Biochemist: The target is an Antitoxin SocA-like Panacea domain-containing protein from Bacteroidales, possibly just one domain: MNTCNMRAEKDILKIKAVLLYMLNKFDEKVDFIKLFKLLYLAQKEHLRLYGIPLIKDDFYTFKAGPAPSIIYNICKFAKGECSDKSLELIAKTIQVTTEKDKKVNFVKALENPDMNRLSKSNLRVIDDIYDKYQACSSSKLSNITHDAAWRKNWNEDEKKPKKIPINDIVLAAGVSDGMRKYIQESLLMNGMS

The starting minibinder is: MKKKKYKRPPSPYDKALEKYAKKYQKYSKSGKASSKKARKELLKAFKELLNDISAAEEAEEKR

Predicted starting complex, target first:
């Protein structure tokens, strides 16, 4: 098999490491909304500071705000609501529970992240975002993440998830136009748009 | 399972990412990011980052 398939496997392992590292910041468990919005804010901040994404996962518009697609499917697999067997090994590293009658899903890590896949810049951003926002309610995080990138891509008539182009996230992060154009070109070189 | 805050071990990517981050932030701060020259230098630095990451990953796999 060629190097493109090996790269995709390494990208998934990076997503796993970031997911588990963020989950390990919580003493026990965290709800889906808070987790996904912290990950969005971390992606946005990493793009602002370093011009490269924290993870190669696409964020989609949901009513509650942006959520990362691969990570959400991993969580759904662990909940028993996704049949994509390619996610099984990663999904076994987390536990999803649902509070009875409240429809709130929680997730916790069952193993430690592979720290060899996390750079100093990754850790700085995740730590800073957690420290800044972890005390916010999920409702407040939802409101904060209805930012310009979400609003541009949300179809109120259909209310269907839609991919948020990463360039729109870069714009919402307040990156200058010149740096935004550079980032857009670099993302195409790395197979992401 | 017991969970603790991790000490920060060196990542095999840290040197490559620090080098790239300095170049990115230089042009982000200078206000010269829209020049054709700045864009070329940034893209060259990005290609070097991708190569350095791949080399670090290959070296780690051989251990």

Where does it sit?

Structural biologist: Its two helices lie across a mostly helical surface, including the target's R48 to I52 and G178 to N190. Its N-terminal loop and first helix also reach the target's N112 to K120. All structures and binding outcomes here are computed by a model, not measured.

Biochemist: What does L50->Y do in the binder's second helix?

Structural biologist: L50 only grazes the target's N190. Predicted affinity is essentially unchanged, and the starting design stays. Tyrosine rests against N190, apparently adding little.

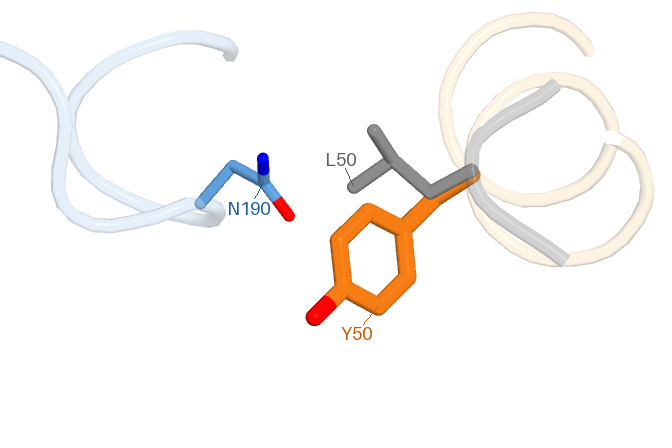
L50->Y beside target N190, with the old side chain gray, the new one orange and target residues blue. Dashes in these pictures mark polar contacts in a single prediction; the discussion ignores those that don't recur across predictions.

Biochemist: And L42->F, in the same helix?

Structural biologist: L42 nestles against target M179 and Y182, with a backbone hydrogen bond to Y182. The mutation is predicted to diminish binding. Phenylalanine touches both residues, but Y182 trades its contacts with binder Y20, Y24, L42's backbone and L43 for other backbone hydrogen bonds. The larger ring probably crowds this junction.

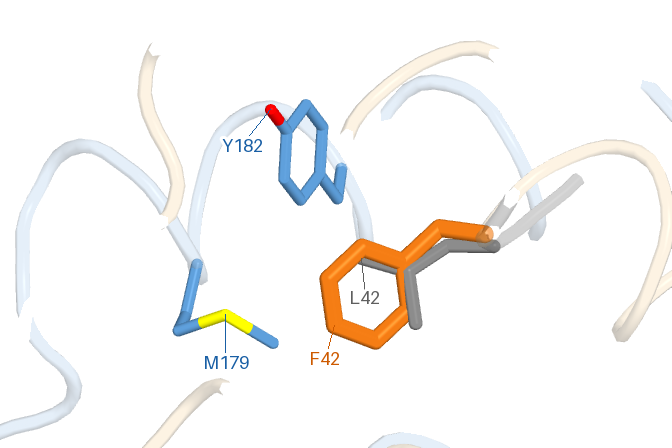
L42->F with target M179 and Y182.

Biochemist: What about Y24->Q/L42->V?

Structural biologist: Y24, in the first helix, hydrogen-bonds to the target's R48 backbone and lies against L49, Y50, G51, M179, Y182 and I183, sharing M179 and Y182 with L42. This design ranks far worse and is dropped. The model cannot place it reliably. Shrinking both side chains may hollow out a hydrophobic cluster, though their effects cannot be separated.

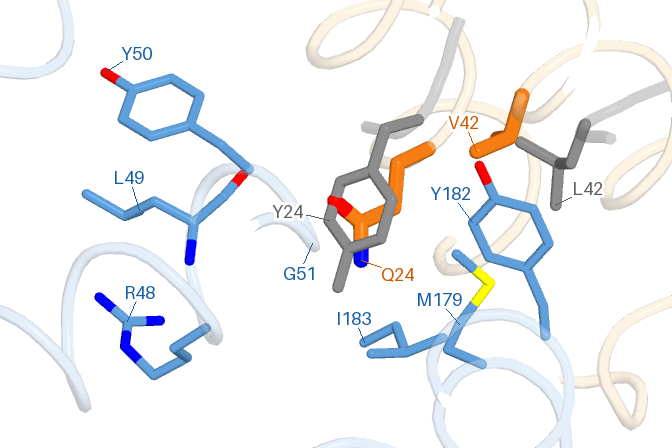
Y24->Q/L42->V laid onto the earlier pose, with target R48 to G51, M179, Y182 and I183.

Biochemist: How does R8->Y fare in the N-terminal loop?

Structural biologist: R8 just brushes target K120 and L123. Predicted affinity increases, making this the best design so far. Y8 meets target M115, while binder Y6 lets go of target Y21, N24 and P113. A neutral ring plausibly suits this partly hydrophobic, partly basic surface better than another positive charge.

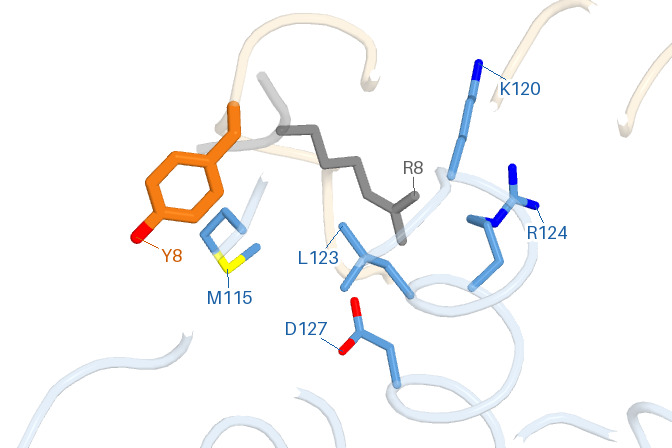
R8->Y with target M115, K120, L123, R124 and D127.

Biochemist: With Y8 in place, what does Y24->L do?

Structural biologist: Y24 still bonds to the target's R48 backbone and spans L49 to G51, M179 and I183. The mutation is predicted to diminish binding sharply, so tyrosine stays. Leucine reaches only target Y50, M179 and Y182, and binder Q25 loses its bond to the target's L49 backbone. Hydrophobicity alone seems insufficient without tyrosine's reach and hydroxyl.

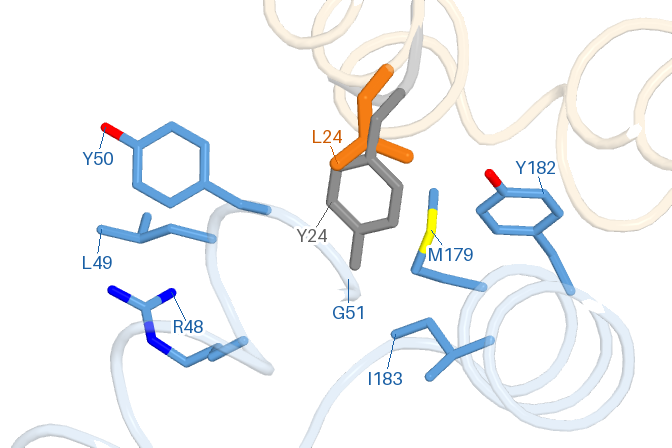
Y24->L with target R48 to G51, M179, Y182 and I183.

Biochemist: And Y20->F, one helical turn earlier?

Structural biologist: Y20 hydrogen-bonds to target Y182. The design ranks about level and is not adopted. Phenylalanine sits against target I52 and Y182, so nonpolar contact may compensate for the missing hydroxyl.

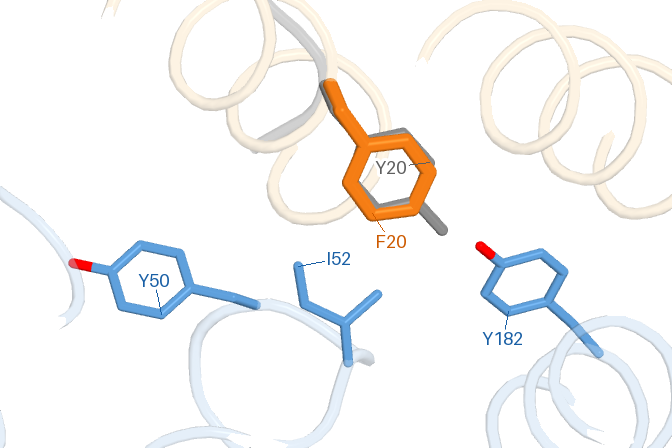
Y20->F with target Y50, I52 and Y182.

Biochemist: What happens with Y13->E/Y24->I, both in the first helix?

Structural biologist: Y13 lightly touches target N116 and R117, while Y24 bridges the target's R48 to G51 stretch and M179. Predicted affinity decreases, and the pair is discarded. The binder shifts: E13 forms a salt bridge with target K10, I24 contacts only Y50 and Y182, and binder R39 loses its salt bridge to target E185. Losing the ring at 24 would fit the leucine result, but neither mutation is isolated.

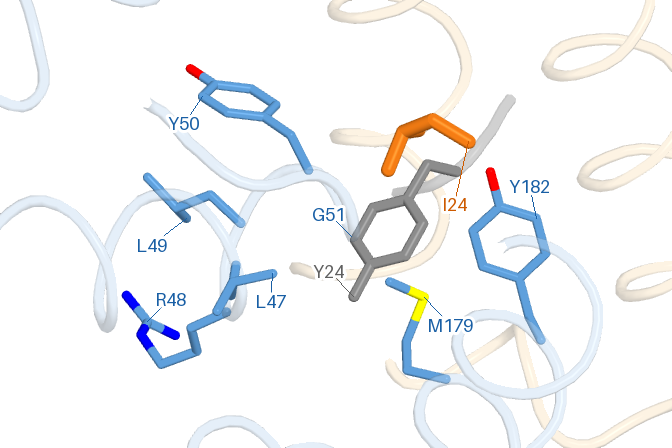
Y24->I with target L47 to G51, M179 and Y182.

Biochemist: What about A33->G, in the loop between the helices?

Structural biologist: A33 leans on target G178 and M179. Predicted binding holds steady, and alanine stays. Glycine hardly reaches either residue, suggesting that the methyl group contributes little.

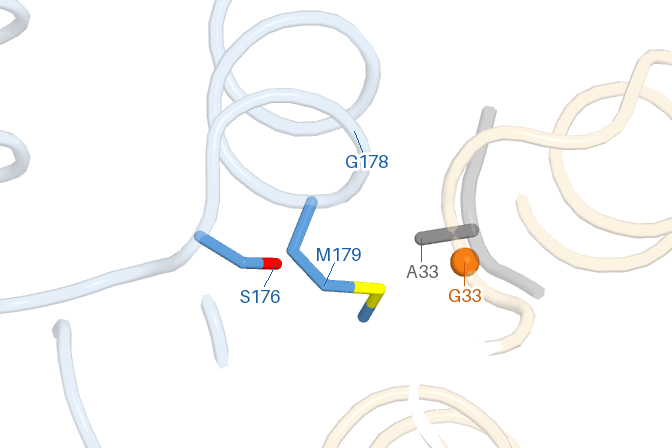
A33->G with target S176, G178 and M179.

Biochemist: And E60->Q, late in the second helix?

Structural biologist: E60 makes only glancing contact with target N116. The ranking scarcely moves, so the mutation is not kept. Glutamine settles against N116, and binder S11 bonds to the target's L118 backbone, but removing the charge seems to bring no net gain.

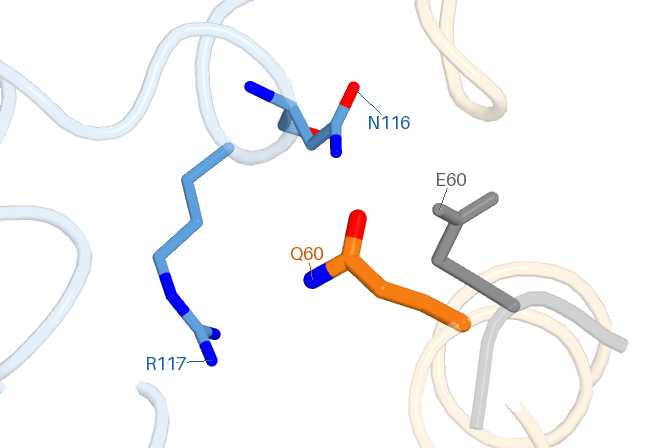
E60->Q with target N116 and R117.

Biochemist: How about E60->Y?

Structural biologist: It replaces the same glutamate at the edge of target N116. This mutation is predicted to boost binding and joins Y8 in the best design so far. Y60 hydrogen-bonds to target D114 and lies along N116 and R117, while binder S11 and Y13 also engage N116. Since glutamine makes no difference, the ring's broad face and hydroxyl probably matter more than neutrality.

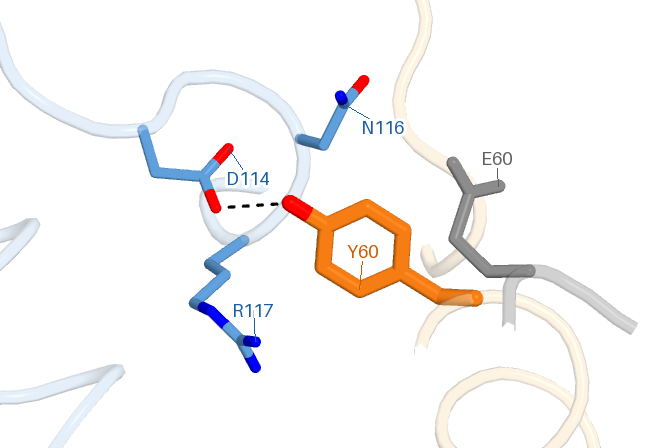
E60->Y with target D114, N116 and R117.

Biochemist: What does A33->Y/R39->Y do on that background?

Structural biologist: A33 touches target G178 and M179. R39, in the second helix, rests on target Y182 and forms a salt bridge with E185. The design ranks worse and is set aside. Both new rings contact Y182, but the salt bridge disappears, as does binder Y24's bond to the target's R48 backbone. The added bulk apparently fails to repay those losses.

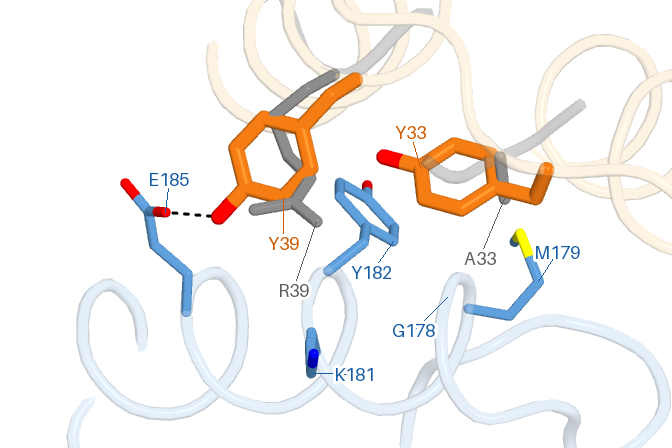
A33->Y/R39->Y with target G178, M179, K181, Y182 and E185.

Biochemist: And Y8->N?

Structural biologist: In the current model, Y8 lies against target K120, L123, R124 and D127 and hydrogen-bonds to D127. Predicted affinity decreases, so Y8 remains. Asparagine finds no stable partner, and binder P9 leaves target M115. Alongside the arginine result, this suggests that the patch favors a large aromatic surface.

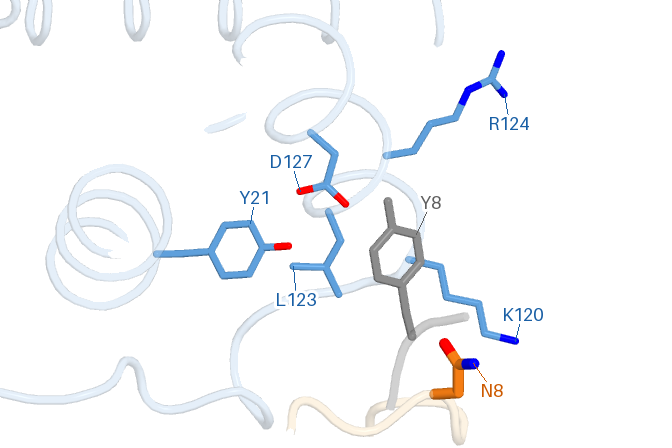
Y8->N with target Y21, K120, L123, R124 and D127.

Biochemist: What about R39->Y alone?

Structural biologist: R39 contributes its contact with target Y182 and its salt bridge to E185. The mutation is predicted to diminish binding and is left out. Tyrosine contacts target K181 and Y182 and bonds to the K181 backbone, but cannot pair charges with E185. That loss could also explain the double mutant, leaving A33->Y's own effect unknown.

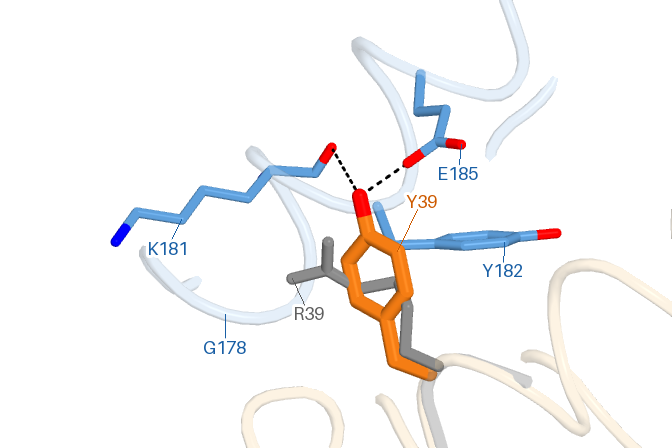
R39->Y with target G178, K181, Y182 and E185.

Biochemist: How does S54->D fare in the second helix?

Structural biologist: S54 is only just within reach of target R7. Predicted affinity stays about the same, and the best design so far stands. Aspartate forms a salt bridge with R7, but the cost of stripping water from both charges may cancel the benefit.

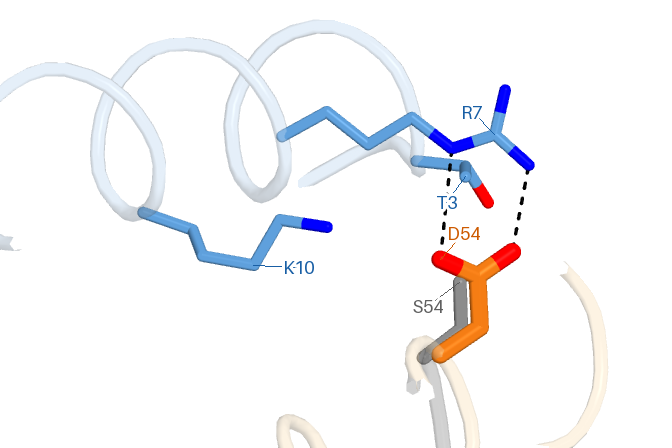
S54->D with target T3, R7 and K10.

Biochemist: And Y6->T, in the N-terminal loop?

Structural biologist: Y6 now skims target D127 and D131. The design ranks much the same, and Y6 is retained. Threonine only grazes D127, so this position seems to carry little of the interface.

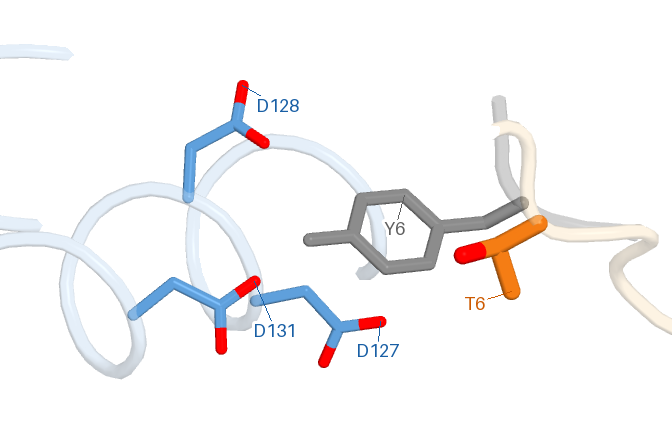
Y6->T with target D127, D128 and D131.

Biochemist: What happens with S54->D/E61->R?

Structural biologist: S54 sits at the fringe of target R7, and E61, near the second helix's end, forms a salt bridge with target R117. Predicted affinity increases, and both mutations enter the best design so far. D54 pairs with target R7 and R61 with target E9. Both touch target M6, and R61 also reaches target M1. Together they plausibly fasten this end to the target's first helix. Since S54->D alone is neutral, E61->R seems needed, but whether it suffices is unknown.

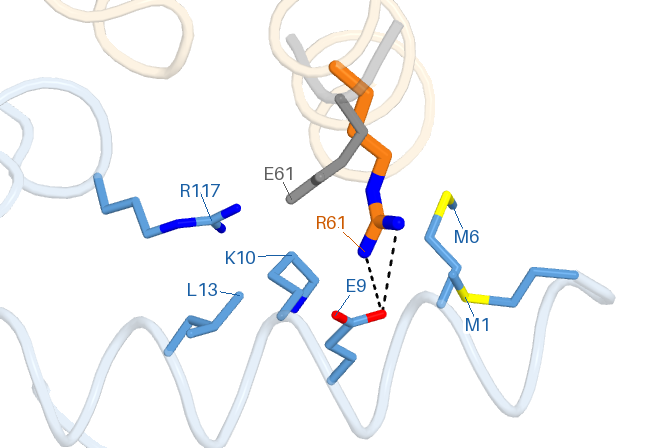
E61->R with target M1, M6, E9, K10, L13 and R117.

Biochemist: What about D14->S, in the binder's first helix?

Structural biologist: D14 lies against target K120 and hydrogen-bonds to its backbone. The design ranks far worse, so aspartate stays. No trustworthy placement emerges, leaving the reason uncertain. A carboxylate is well suited to backbone NH groups near the start of a helix, and serine may be too short or lack the necessary charge.

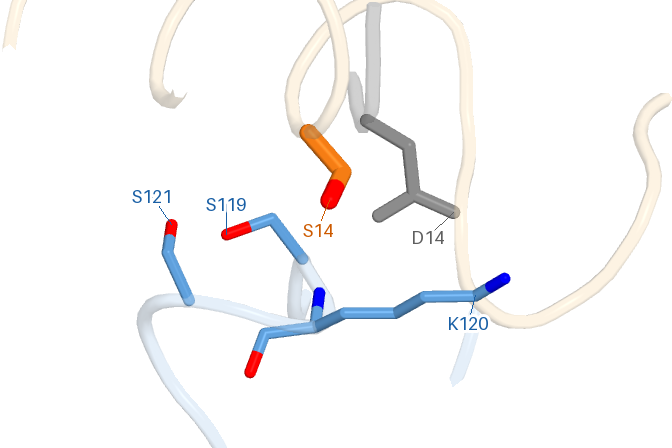
D14->S laid onto the earlier pose, with target S119, K120 and S121.

Biochemist: And Y60->K?

Structural biologist: Y60 covers target D114, N116 and R117 and hydrogen-bonds to D114. The mutation is predicted to diminish binding and is not kept. Lysine forms a salt bridge with D114 but brings its positive charge close to R117. Repulsion and the lost ring contact probably outweigh the new pairing.

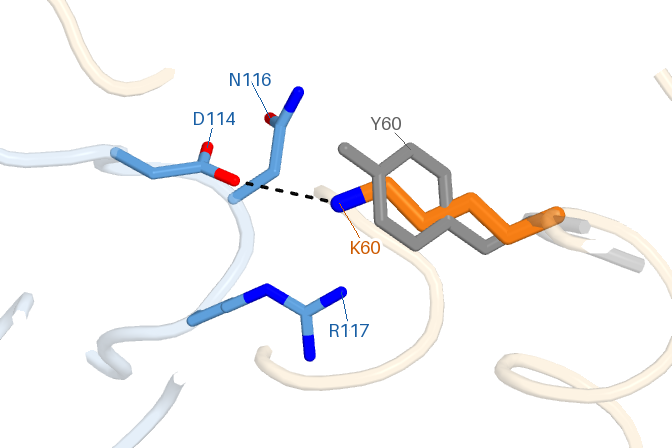
Y60->K with target D114, N116 and R117, the old binder laid onto the new pose.

Biochemist: Which design comes out best overall?

Structural biologist: The one carrying R8->Y/S54->D/E60->Y/E61->R. It ranks far better than the start, with a confidently predicted interface. Its sequence is: MKKKKYKYPPSPYDKALEKYAKKYQKYSKSGKASSKKARKELLKAFKELLNDIDAAEEAYRKR

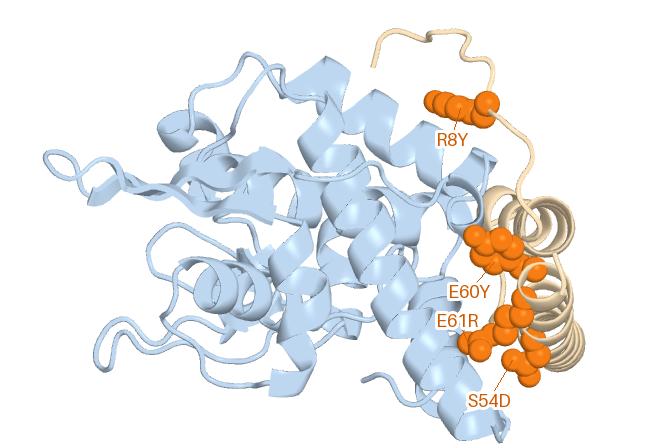
The whole final complex, with the target pale blue, the binder pale orange and side chains that differ from the start as orange spheres.

Biochemist: So what does this target want from a binder?

Structural biologist: The predictions favor tyrosine at binder position 24, spanning target L49 to G51, M179 and I183, with leucine at 42 against M179 and Y182. They favor aspartate at 14 for the target's K120 backbone and arginine at 39 for E185. Tyrosines at 8 and 60 suit the mixed surfaces around target L123 and N116, offering both a ring and a hydrogen bond. Aspartate at 54 combined with arginine at 61 complements target R7 and E9.

The predictions argue against aliphatic replacements at 24, serine at 14, phenylalanine at 42, tyrosine at 39, asparagine at 8 and lysine at 60. Binder positions 6, 20 and 50 tolerate the single substitutions tried, and 33 tolerates glycine. An extra contact or salt bridge does not by itself ensure better predicted binding, so each must be weighed against the contacts it displaces and the charges nearby.